Q: The target is Activator of Hsp90 ATPase homologue 1/2-like C-terminal domain-containing protein.

Target sequence: MNPDLDLSFTRTVDVAPELVWKAWTTPDHLKKWFTPAPWKTIHAEVDLTPGGKFHTVMESPEGERFPNTGCYLEVVPNRKLVWTGALLPGYRPANLGADVPFVFTAIIVLEPSGSGTKYTATVMHSTADGRQKHEAMGFHTGWGKALDQLVALAKTM

Starting nanobody, numbered sequentially along its chain: QVQLVESGGGLVQAGGSLRLSCTASGRDLSHLAFAWFRQAPGKEREFLATVNWGEGSTYYMDSVKGRFTISRDKGKNTVYLQMDSLKPEDTAVYYCTALPIFFLGPVYWGQGTQVTVSS

Structure prediction before any mutation:
Amino acid sequence: MNPDLDLSFTRTVDVAPELVWKAWTTPDHLKKWFTPAPWKTIHAEVDLTPGGKFHTVMESPEGERFPNTGCYLEVVPNRKLVWTGALLPGYRPANLGADVPFVFTAIIVLEPSGSGTKYTATVMHSTADGRQKHEAMGFHTGWGKALDQLVALAKTM
Amino acid sequence: QVQLVESGGGLVQAGGSLRLSCTASGRDLSHLAFAWFRQAPGKEREFLATVNWGEGSTYYMDSVKGRFTISRDKGKNTVYLQMDSLKPEDTAVYYCTALPIFFLGPVYWGQGTQVTVSS
Repeated sequence: MNPDLDLSFTRTVDVAPELVWKAWTTPDHLKKWFTPAPWKTIHAEVDLTPGGKFHTVMESPEGERFPNTGCYLEVVPNRKLVWTGALLPGYRPANLGADVPFVFTAIIVLEPSGSGTKYTATVMHSTADGRQKHEAMGFHTGWGKALDQLVALAKTM
Repeated sequence: QVQLVESGGGLVQAGGSLRLSCTASGRDLSHLAFAWFRQAPGKEREFLATVNWGEGSTYYMDSVKGRFTISRDKGKNTVYLQMDSLKPEDTAVYYCTALPIFFLGPVYWGQGTQVTVSS
């Protein structure tokens, strides 16, 4: 954990780690929570192995569609998921260009906590400027709302 | 779709000031962050500053910190870039951009507005 480069939060949620894992790793579930409303995830592909494809298509309230493709780096069932936007599937470096204000690798850690989960998200940036941009743009609000949606979905599973 | 229209560019003498405006269309801007980029002739686009529409938080690159101020007016759906103490090296096309707070990279771009700073 490097506070100059990383953003992180931890929340205890009242759903079991196995349900949180399923929400992250099942494309049909991912589509229901991954994008804070009123935006949607309308398509998801999960090849759950190191170097495997992590692909989503987000849709704006106006119907515009935005694909994102990256890959998984580490997969520990029900406990830890690491993925990055910096690499394409098979670890090919992504060509993000100068227009991208930041790029990150995300680490999701799930720890059993009673019948629930201690959920930790850590997002690592390549520069201090990238971290500060991401936070100023709304990391805590955006990722927090997505987690709220995940928990709501998991309770119906 | 969100559309961004910049205005306020022009010719200004070194040491002068200029305010750029970016008017956004769309049903709900609260999930967006807005940013200004610029591109000088022969150079890559440069990120300058950002503001979160809903929360109002900002970040500035060192090259413009203290000289430029980004702000928004929710009543007018407008983001501003106040540029003070302008230098000839600030000459560039300035672009307004917007992205969802959960998305990589800018998703909406304005057409750009030219700022020229003369000696």

A: The structures here are modeled, and every effect on binding is a prediction rather than a measurement.

Q: The first trial makes N52F, E55Y and T58S in the binder's CDR2. What happens?

A: Predicted affinity falls sharply, and the starting design remains the current lead. In that design, binder Asn52 hydrogen bonds to the backbone of target Met137, Glu55 bonds to target Thr141, and Thr58 only grazes target Ala136. The variant cannot be placed reliably, so its contacts are unknown, though disrupting those hydrogen bonds is a plausible cost.

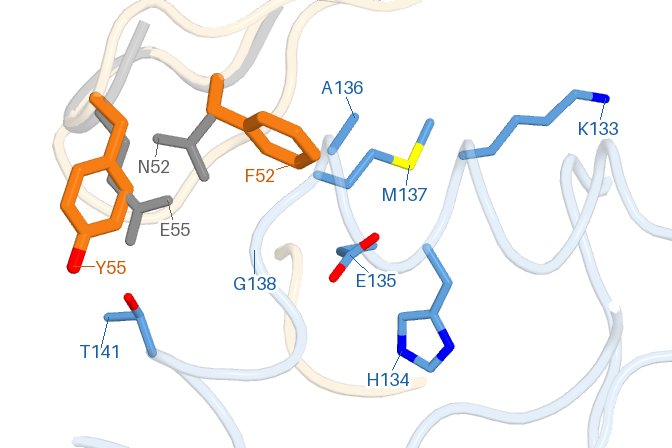
N52F and E55Y are overlaid on the earlier pose near target Met137 and Thr141, with old side chains gray, new ones orange and target residues blue. Throughout, dashed lines are the polar contacts of just the one model drawn; the description keeps to bonds found in a majority of the models.

Q: What about L99F, P100L and F102L in CDR3?

A: This variant is predicted to bind more tightly and becomes the current lead. Binder Phe99 keeps the contact with target Met137 and adds target Pro101, while Leu100 rests on target Trp39 as the proline did. Binder Leu102 retains target Pro36 and Met58 but trades Thr35 and Trp39 for Trp143. The new shapes may fit this hydrophobic surface better, although no single mutation can take the credit.

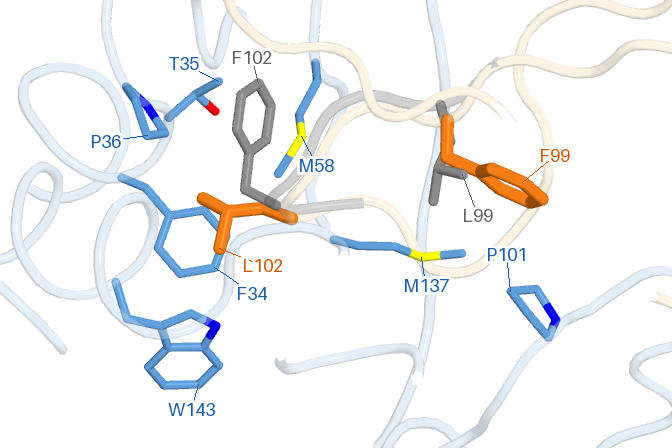
F102L and L99F are shown with target Pro36, Met58, Pro101, Met137 and Trp143.

Q: How do I101V, G105Y and Y108V, also in CDR3, fare?

A: Predicted affinity is about the same, so they are not kept. Binder Val101 touches target Met137 and Gly138 just as isoleucine does. Tyr105 reaches target Asn68, whereas the glycine only brushed target Val100 and Pro101. Val108 gives up the tyrosine's hydrogen bond to target Glu64 and its packing against target Phe66. The gains and losses may cancel, or each may matter little.

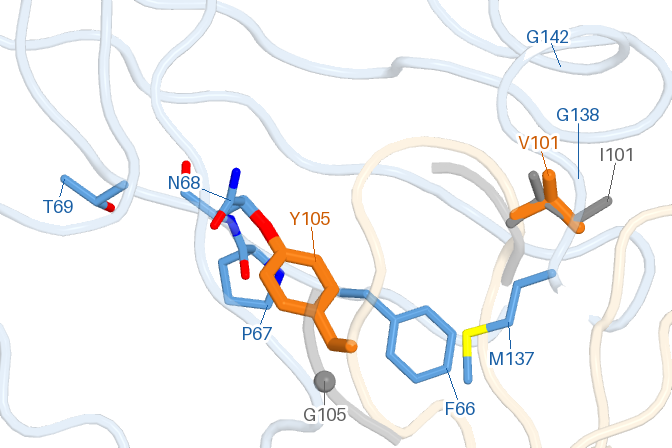
I101V and G105Y appear with target Asn68, Met137 and Gly138.

Q: And L32M in CDR1, Y59H in CDR2 and V107P in CDR3?

A: The calculation strongly disfavors them. Binder His59 still lies against target Gln132 and Lys133 but lacks the tyrosine's hydrogen bond and packing with target Asp129. Pro107 loses the valine's contact with target Phe66, as does binder Phe103 nearby. Met32 gains firmer contact with target Trp39, which apparently cannot offset the losses.

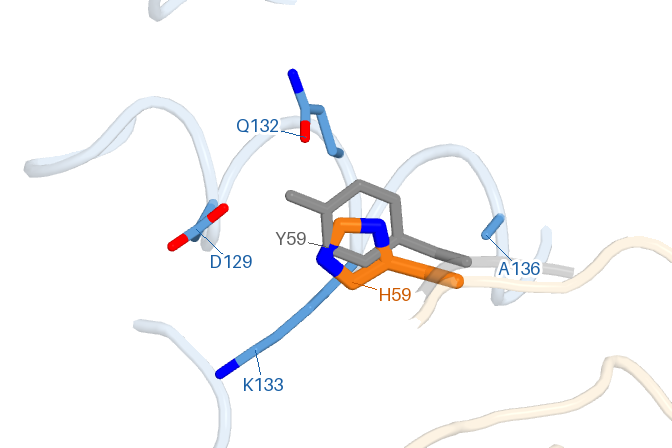
Y59H is shown beside target Asp129, Gln132 and Lys133.

Q: What does V107Y do alone?

A: It is predicted to bind more weakly. Binder Val107 sits against target Phe66, but the tyrosine hardly meets it. Binder Phe103 also shifts, leaving target Phe66 and Asn68 for Phe34 and Trp83. This suggests that compact valine fits here, while a large ring rearranges the neighboring loop.

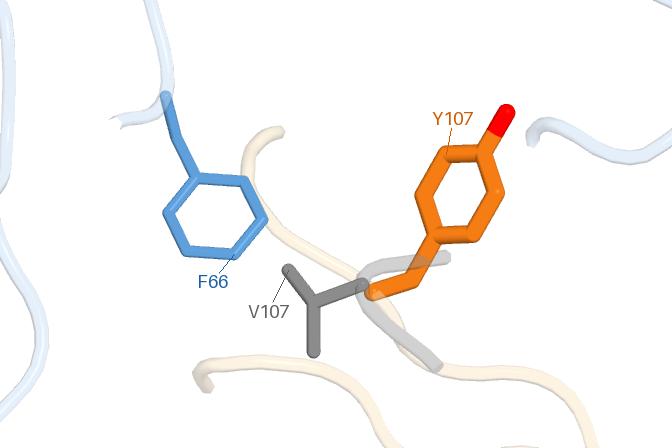
V107Y is drawn with target Phe66.

Q: What comes of S30E in CDR1?

A: Predicted affinity rises, and Glu30 joins the current lead. Neither serine nor glutamate makes lasting contact with the target, so direct contacts do not explain the result. Elsewhere, the backbone of binder Val2 gains a hydrogen bond to target Glu64, while binder Arg27 and Asp28 settle against target Glu62 and Pro38, respectively. The effect may be indirect, through the way CDR1 sits.

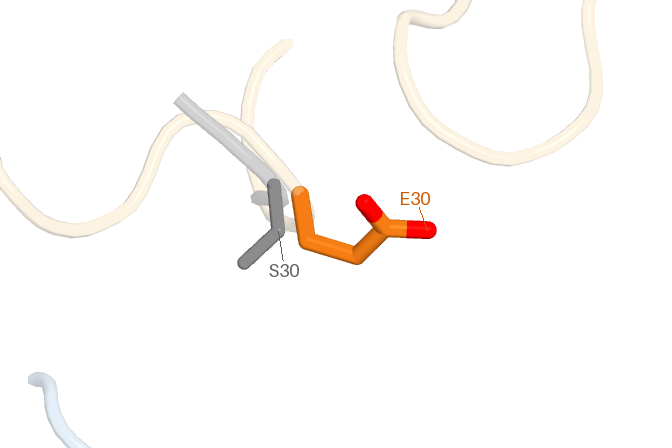
S30E is shown with no target residue near enough to draw.

Q: Suppose N52F in CDR2 is combined with F99L and L104F in CDR3?

A: The combination is predicted to destabilize the complex. Binder Phe52 touches target Met137 and Gly138 but cannot supply asparagine's side-chain hydrogen bond. Leu99 keeps target Met137 and exchanges target Pro101 for target Phe102. Binder Phe104 leaves the target's own Phe104 and reaches its Phe54, Asn68 and Trp83, with a backbone hydrogen bond to Asn68. New contacts evidently need not mean a better fit, though the responsible mutation is unclear.

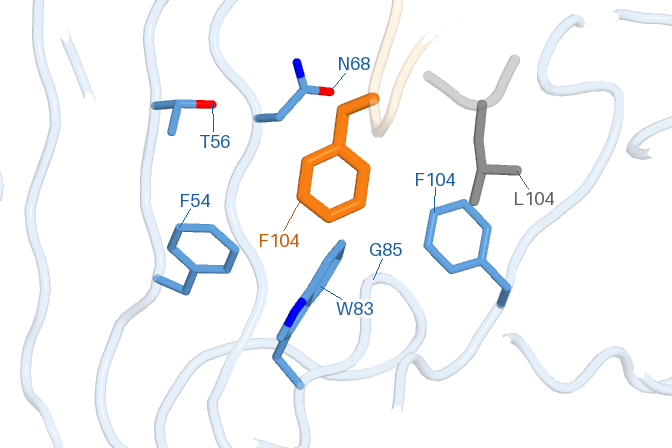
L104F is shown near target Phe54, Asn68, Trp83 and Phe104, with the old binder overlaid on the new pose.

Q: How does L32Y in CDR1 turn out?

A: It is disfavored by the calculation. Binder Tyr32 keeps leucine's contact with target Trp39 and even adds a hydrogen bond to it. However, binder Val2 loses its bond to target Glu64, and Arg27 loses its bond and packing with target Glu62. Accommodating the larger ring may cost more nearby than it gains locally.

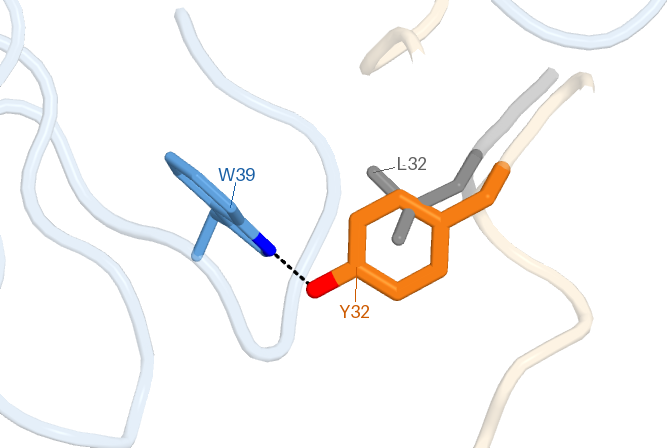
L32Y appears next to target Trp39.

Q: What about Y108K in CDR3?

A: Predicted affinity is essentially unchanged, and tyrosine stays. Binder Tyr108 lies against target Trp39, Glu64 and Phe66 and hydrogen bonds to Glu64, whereas lysine only skims that glutamate despite its opposite charge. Either the ring contributes less than its contacts suggest, or new packing compensates, with binder Asp28 on target Trp39 and binder Glu55 on target Thr141.

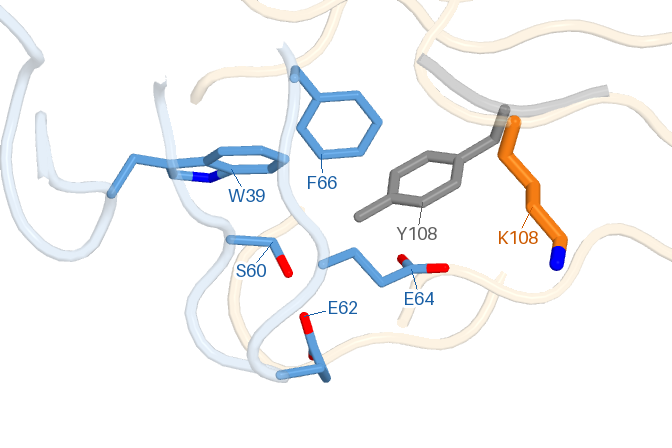
Y108K is drawn with target Trp39, Glu64 and Phe66.

Q: The next trial joins S57V in CDR2 with L102Q and Y108H in CDR3. What is the result?

A: Weaker binding is predicted. Binder Val57 still touches target Ala136 but has no hydroxyl to bond with its backbone as serine does. Gln102 contacts target Met58 in place of leucine's partner, target Trp143, and binder Phe103 loses Met58. His108 keeps only faint contact with target Glu64 and Phe66. Since position 108 tolerates lysine, the other mutations seem likelier causes.

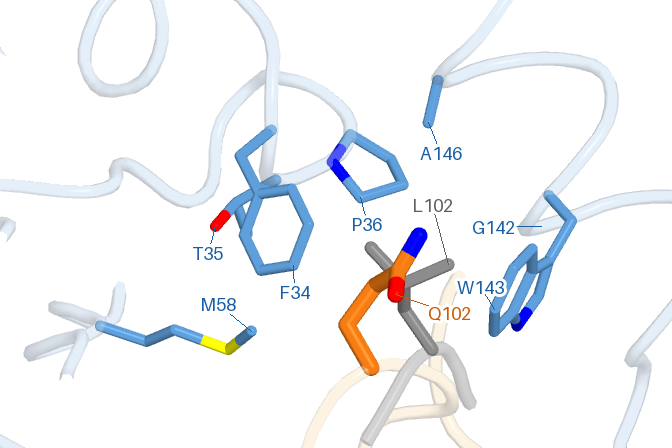
L102Q is shown among target Pro36, Met58 and Trp143.

Q: And S57I and Y59S in CDR2, with F99V in CDR3?

A: Predicted affinity drops steeply. Binder Ile57 loses serine's hold on target Ala136. Ser59 touches that alanine but gives up the tyrosine's contacts with target Asp129, Gln132 and Lys133. Val99 keeps target Met137 without reaching target Pro101. Shrinking both aromatic side chains and removing hydrogen bonds probably loosens the fit along this target helix.

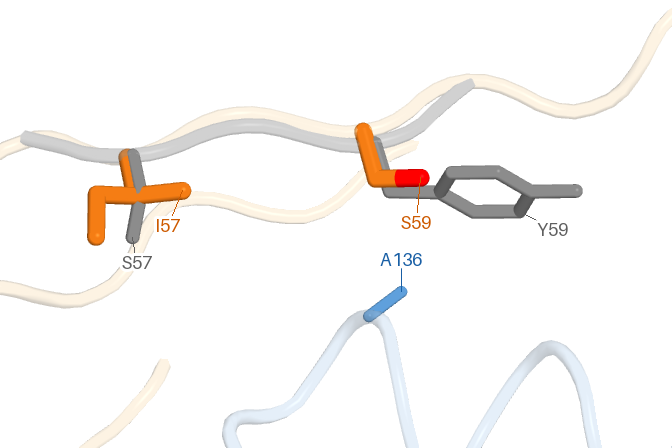
Y59S and S57I are shown near target Ala136, with the old binder overlaid on the new pose.

Q: What happens with L102G, F103R and L104P in CDR3?

A: They are predicted to stabilize the complex, and all three enter the current lead. Where binder Leu102 leaned on target Trp143, Gly102 uses its backbone to hydrogen bond with target His134, Trp143 and the backbone of Met137. Arg103 replaces phenylalanine's contact with target Met58 by packing against target Phe34 and bonding to its backbone and to target Thr35. Pro104 keeps target Phe104 and swaps target Gly85 for target Phe102.

Removing the side chain at 102 may let the backbone approach polar partners, while proline may stiffen the loop, but these contributions are not separated. Binder Leu100 also picks up target Met58, and binder Asn52 loses its bond to target Met137, so that bond appears dispensable here.

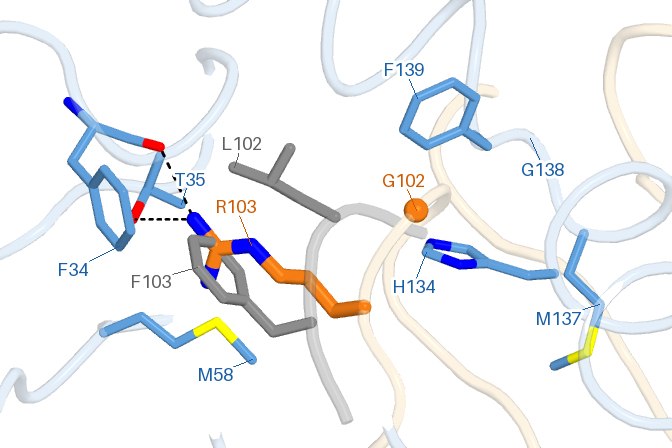
L102G and F103R appear with target Phe34, Thr35, His134 and Met137.

Q: How about Y59E in CDR2, with G102A and V107K in CDR3?

A: This set is heavily disfavored by the calculation, and no dependable pose emerges. In the current lead, binder Tyr59 bonds to target Asp129, Gly102 makes its backbone bonds, and Val107 rests on target Trp39 and Phe66. Glutamate might repel Asp129, alanine might crowd the backbone's approach, and lysine might suit the aromatic patch poorly. All three explanations remain conjecture.

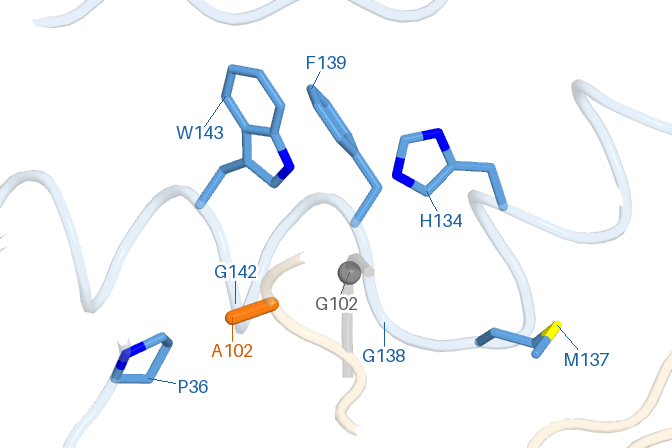
G102A is overlaid on the earlier pose near target His134, Met137 and Trp143.

Q: What does T58N in CDR2 do?

A: The calculation shows no clear preference, so threonine stays. Either side chain only brushes target Ala136, and although binder Ser57 gains packing against that alanine, position 58 seems peripheral.

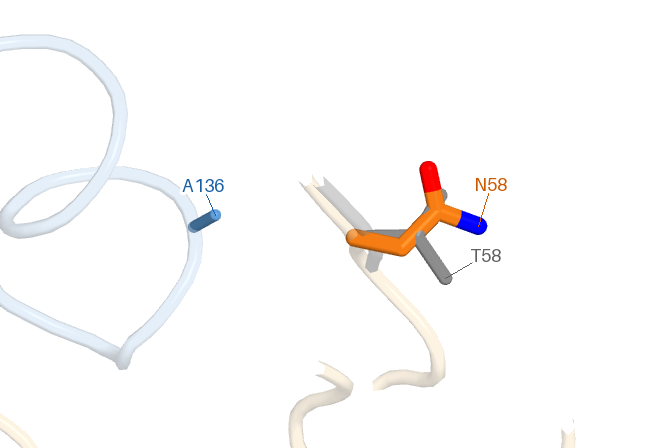
T58N is drawn beside target Ala136.

Q: And R27Y in CDR1?

A: Predicted binding holds level, and the mutation is not adopted. Binder Arg27 scarcely meets target Glu62 in the current lead, while tyrosine lies against it. A ring beside this charged loop residue appears to add little.

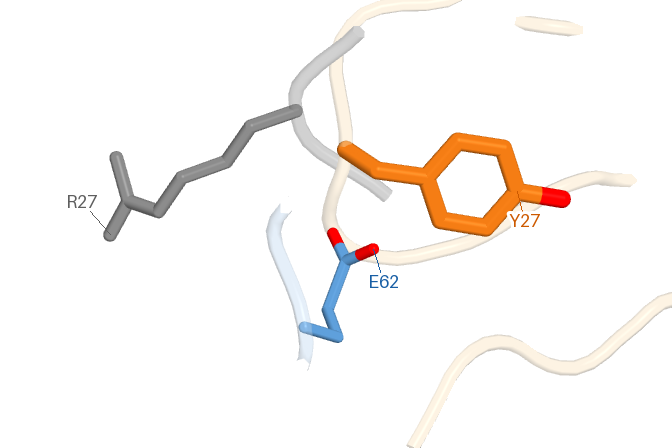
R27Y is shown with target Glu62.

Q: What follows from D28N, Y59F and G102N, one in each CDR?

A: Predicted affinity hardly moves, leaving the current lead in place. Binder Asn28 keeps target Pro38 and adds target Pro61. Phe59 loses the hydrogen bond but preserves the ring's packing against target Asp129, Gln132 and Lys133, hinting that the ring matters more than the hydroxyl. Asn102 exchanges glycine's backbone bonds for contact with target Pro36 and Gly142, including a bond to the Gly142 backbone. Binder Asn52 also regains its bond to target Met137, so one polar network may be substituting for another.

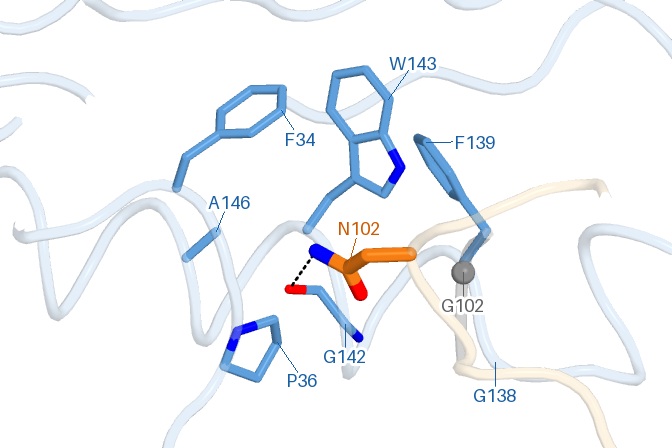
G102N appears with target Pro36, Gly142 and Trp143.

Q: How does G26R in CDR1 fare?

A: It is neutral in the calculation and is not carried forward. Binder Arg26 forms a salt bridge with target Glu62, which glycine hardly reached. Meanwhile, binder Asp28 loses target Pro38, and binder His31 loses a hydrogen bond to target Lys145. Those losses, or the cost of stripping water from the charges, may offset the bridge.

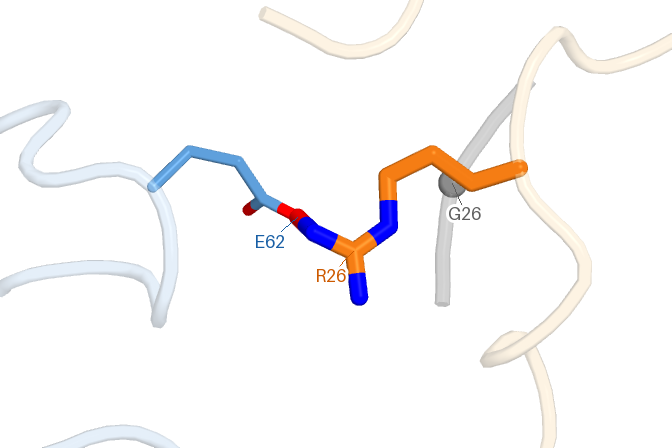
G26R is drawn next to target Glu62.

Q: Which design is best overall?

A: It is the lead that emerges from the L102G, F103R and L104P trial, and it is predicted to bind far more tightly than the start, with a confidently modeled interface. Relative to the starting nanobody, it carries S30E, L99F, P100L, F102G, F103R and L104P.

Final sequence: QVQLVESGGGLVQAGGSLRLSCTASGRDLEHLAFAWFRQAPGKEREFLATVNWGEGSTYYMDSVKGRFTISRDKGKNTVYLQMDSLKPEDTAVYYCTAFLIGRPGPVYWGQGTQVTVSS

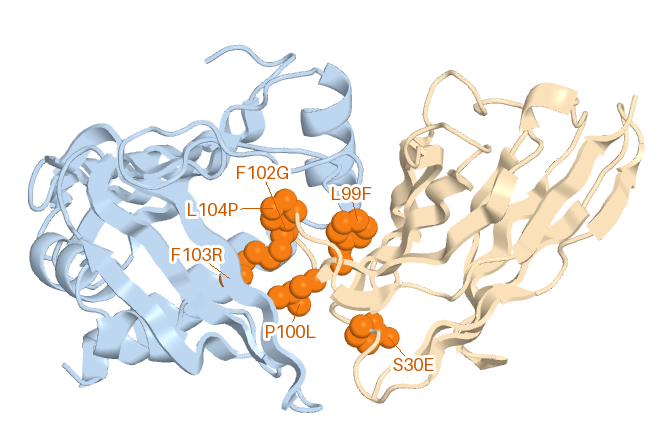
The final complex shows the target in pale blue and the binder in pale orange, with side chains that differ from the start as orange spheres.

Q: What does this target want from a binder?

A: The predictions favor a CDR3 that combines hydrophobic packing with well-placed hydrogen bonds. That means an aromatic residue at binder position 99 against target Pro101 and Met137, leucine at 100 against target Trp39 and Met58, and compact valine at 107 against target Trp39 and Phe66. Between them, glycine, arginine and proline at 102 to 104 are favored as a group, supplying backbone bonds, a long polar side chain and a rigid nonpolar contact.

In CDR2, the predictions favor a six-membered aromatic ring at 59 along target Asp129, Gln132 and Lys133, and a small hydrogen-bonding residue at 57 beside target Ala136, although both preferences are inferred from combined mutations. Glutamate at binder position 30 is favored without a direct contact. The framework also meets target Asp99 through binder Phe37, Arg45 and Trp109, whose importance is untested.

The calculation disfavors tyrosine at binder position 32 or 107, as well as the combinations that put phenylalanine at 52 or shrink Phe99. It is largely indifferent to the single mutations at 26, 27, 58 and 108. An added hydrogen bond or salt bridge does not by itself raise predicted affinity, so each is best weighed against what the rest of the interface gives up.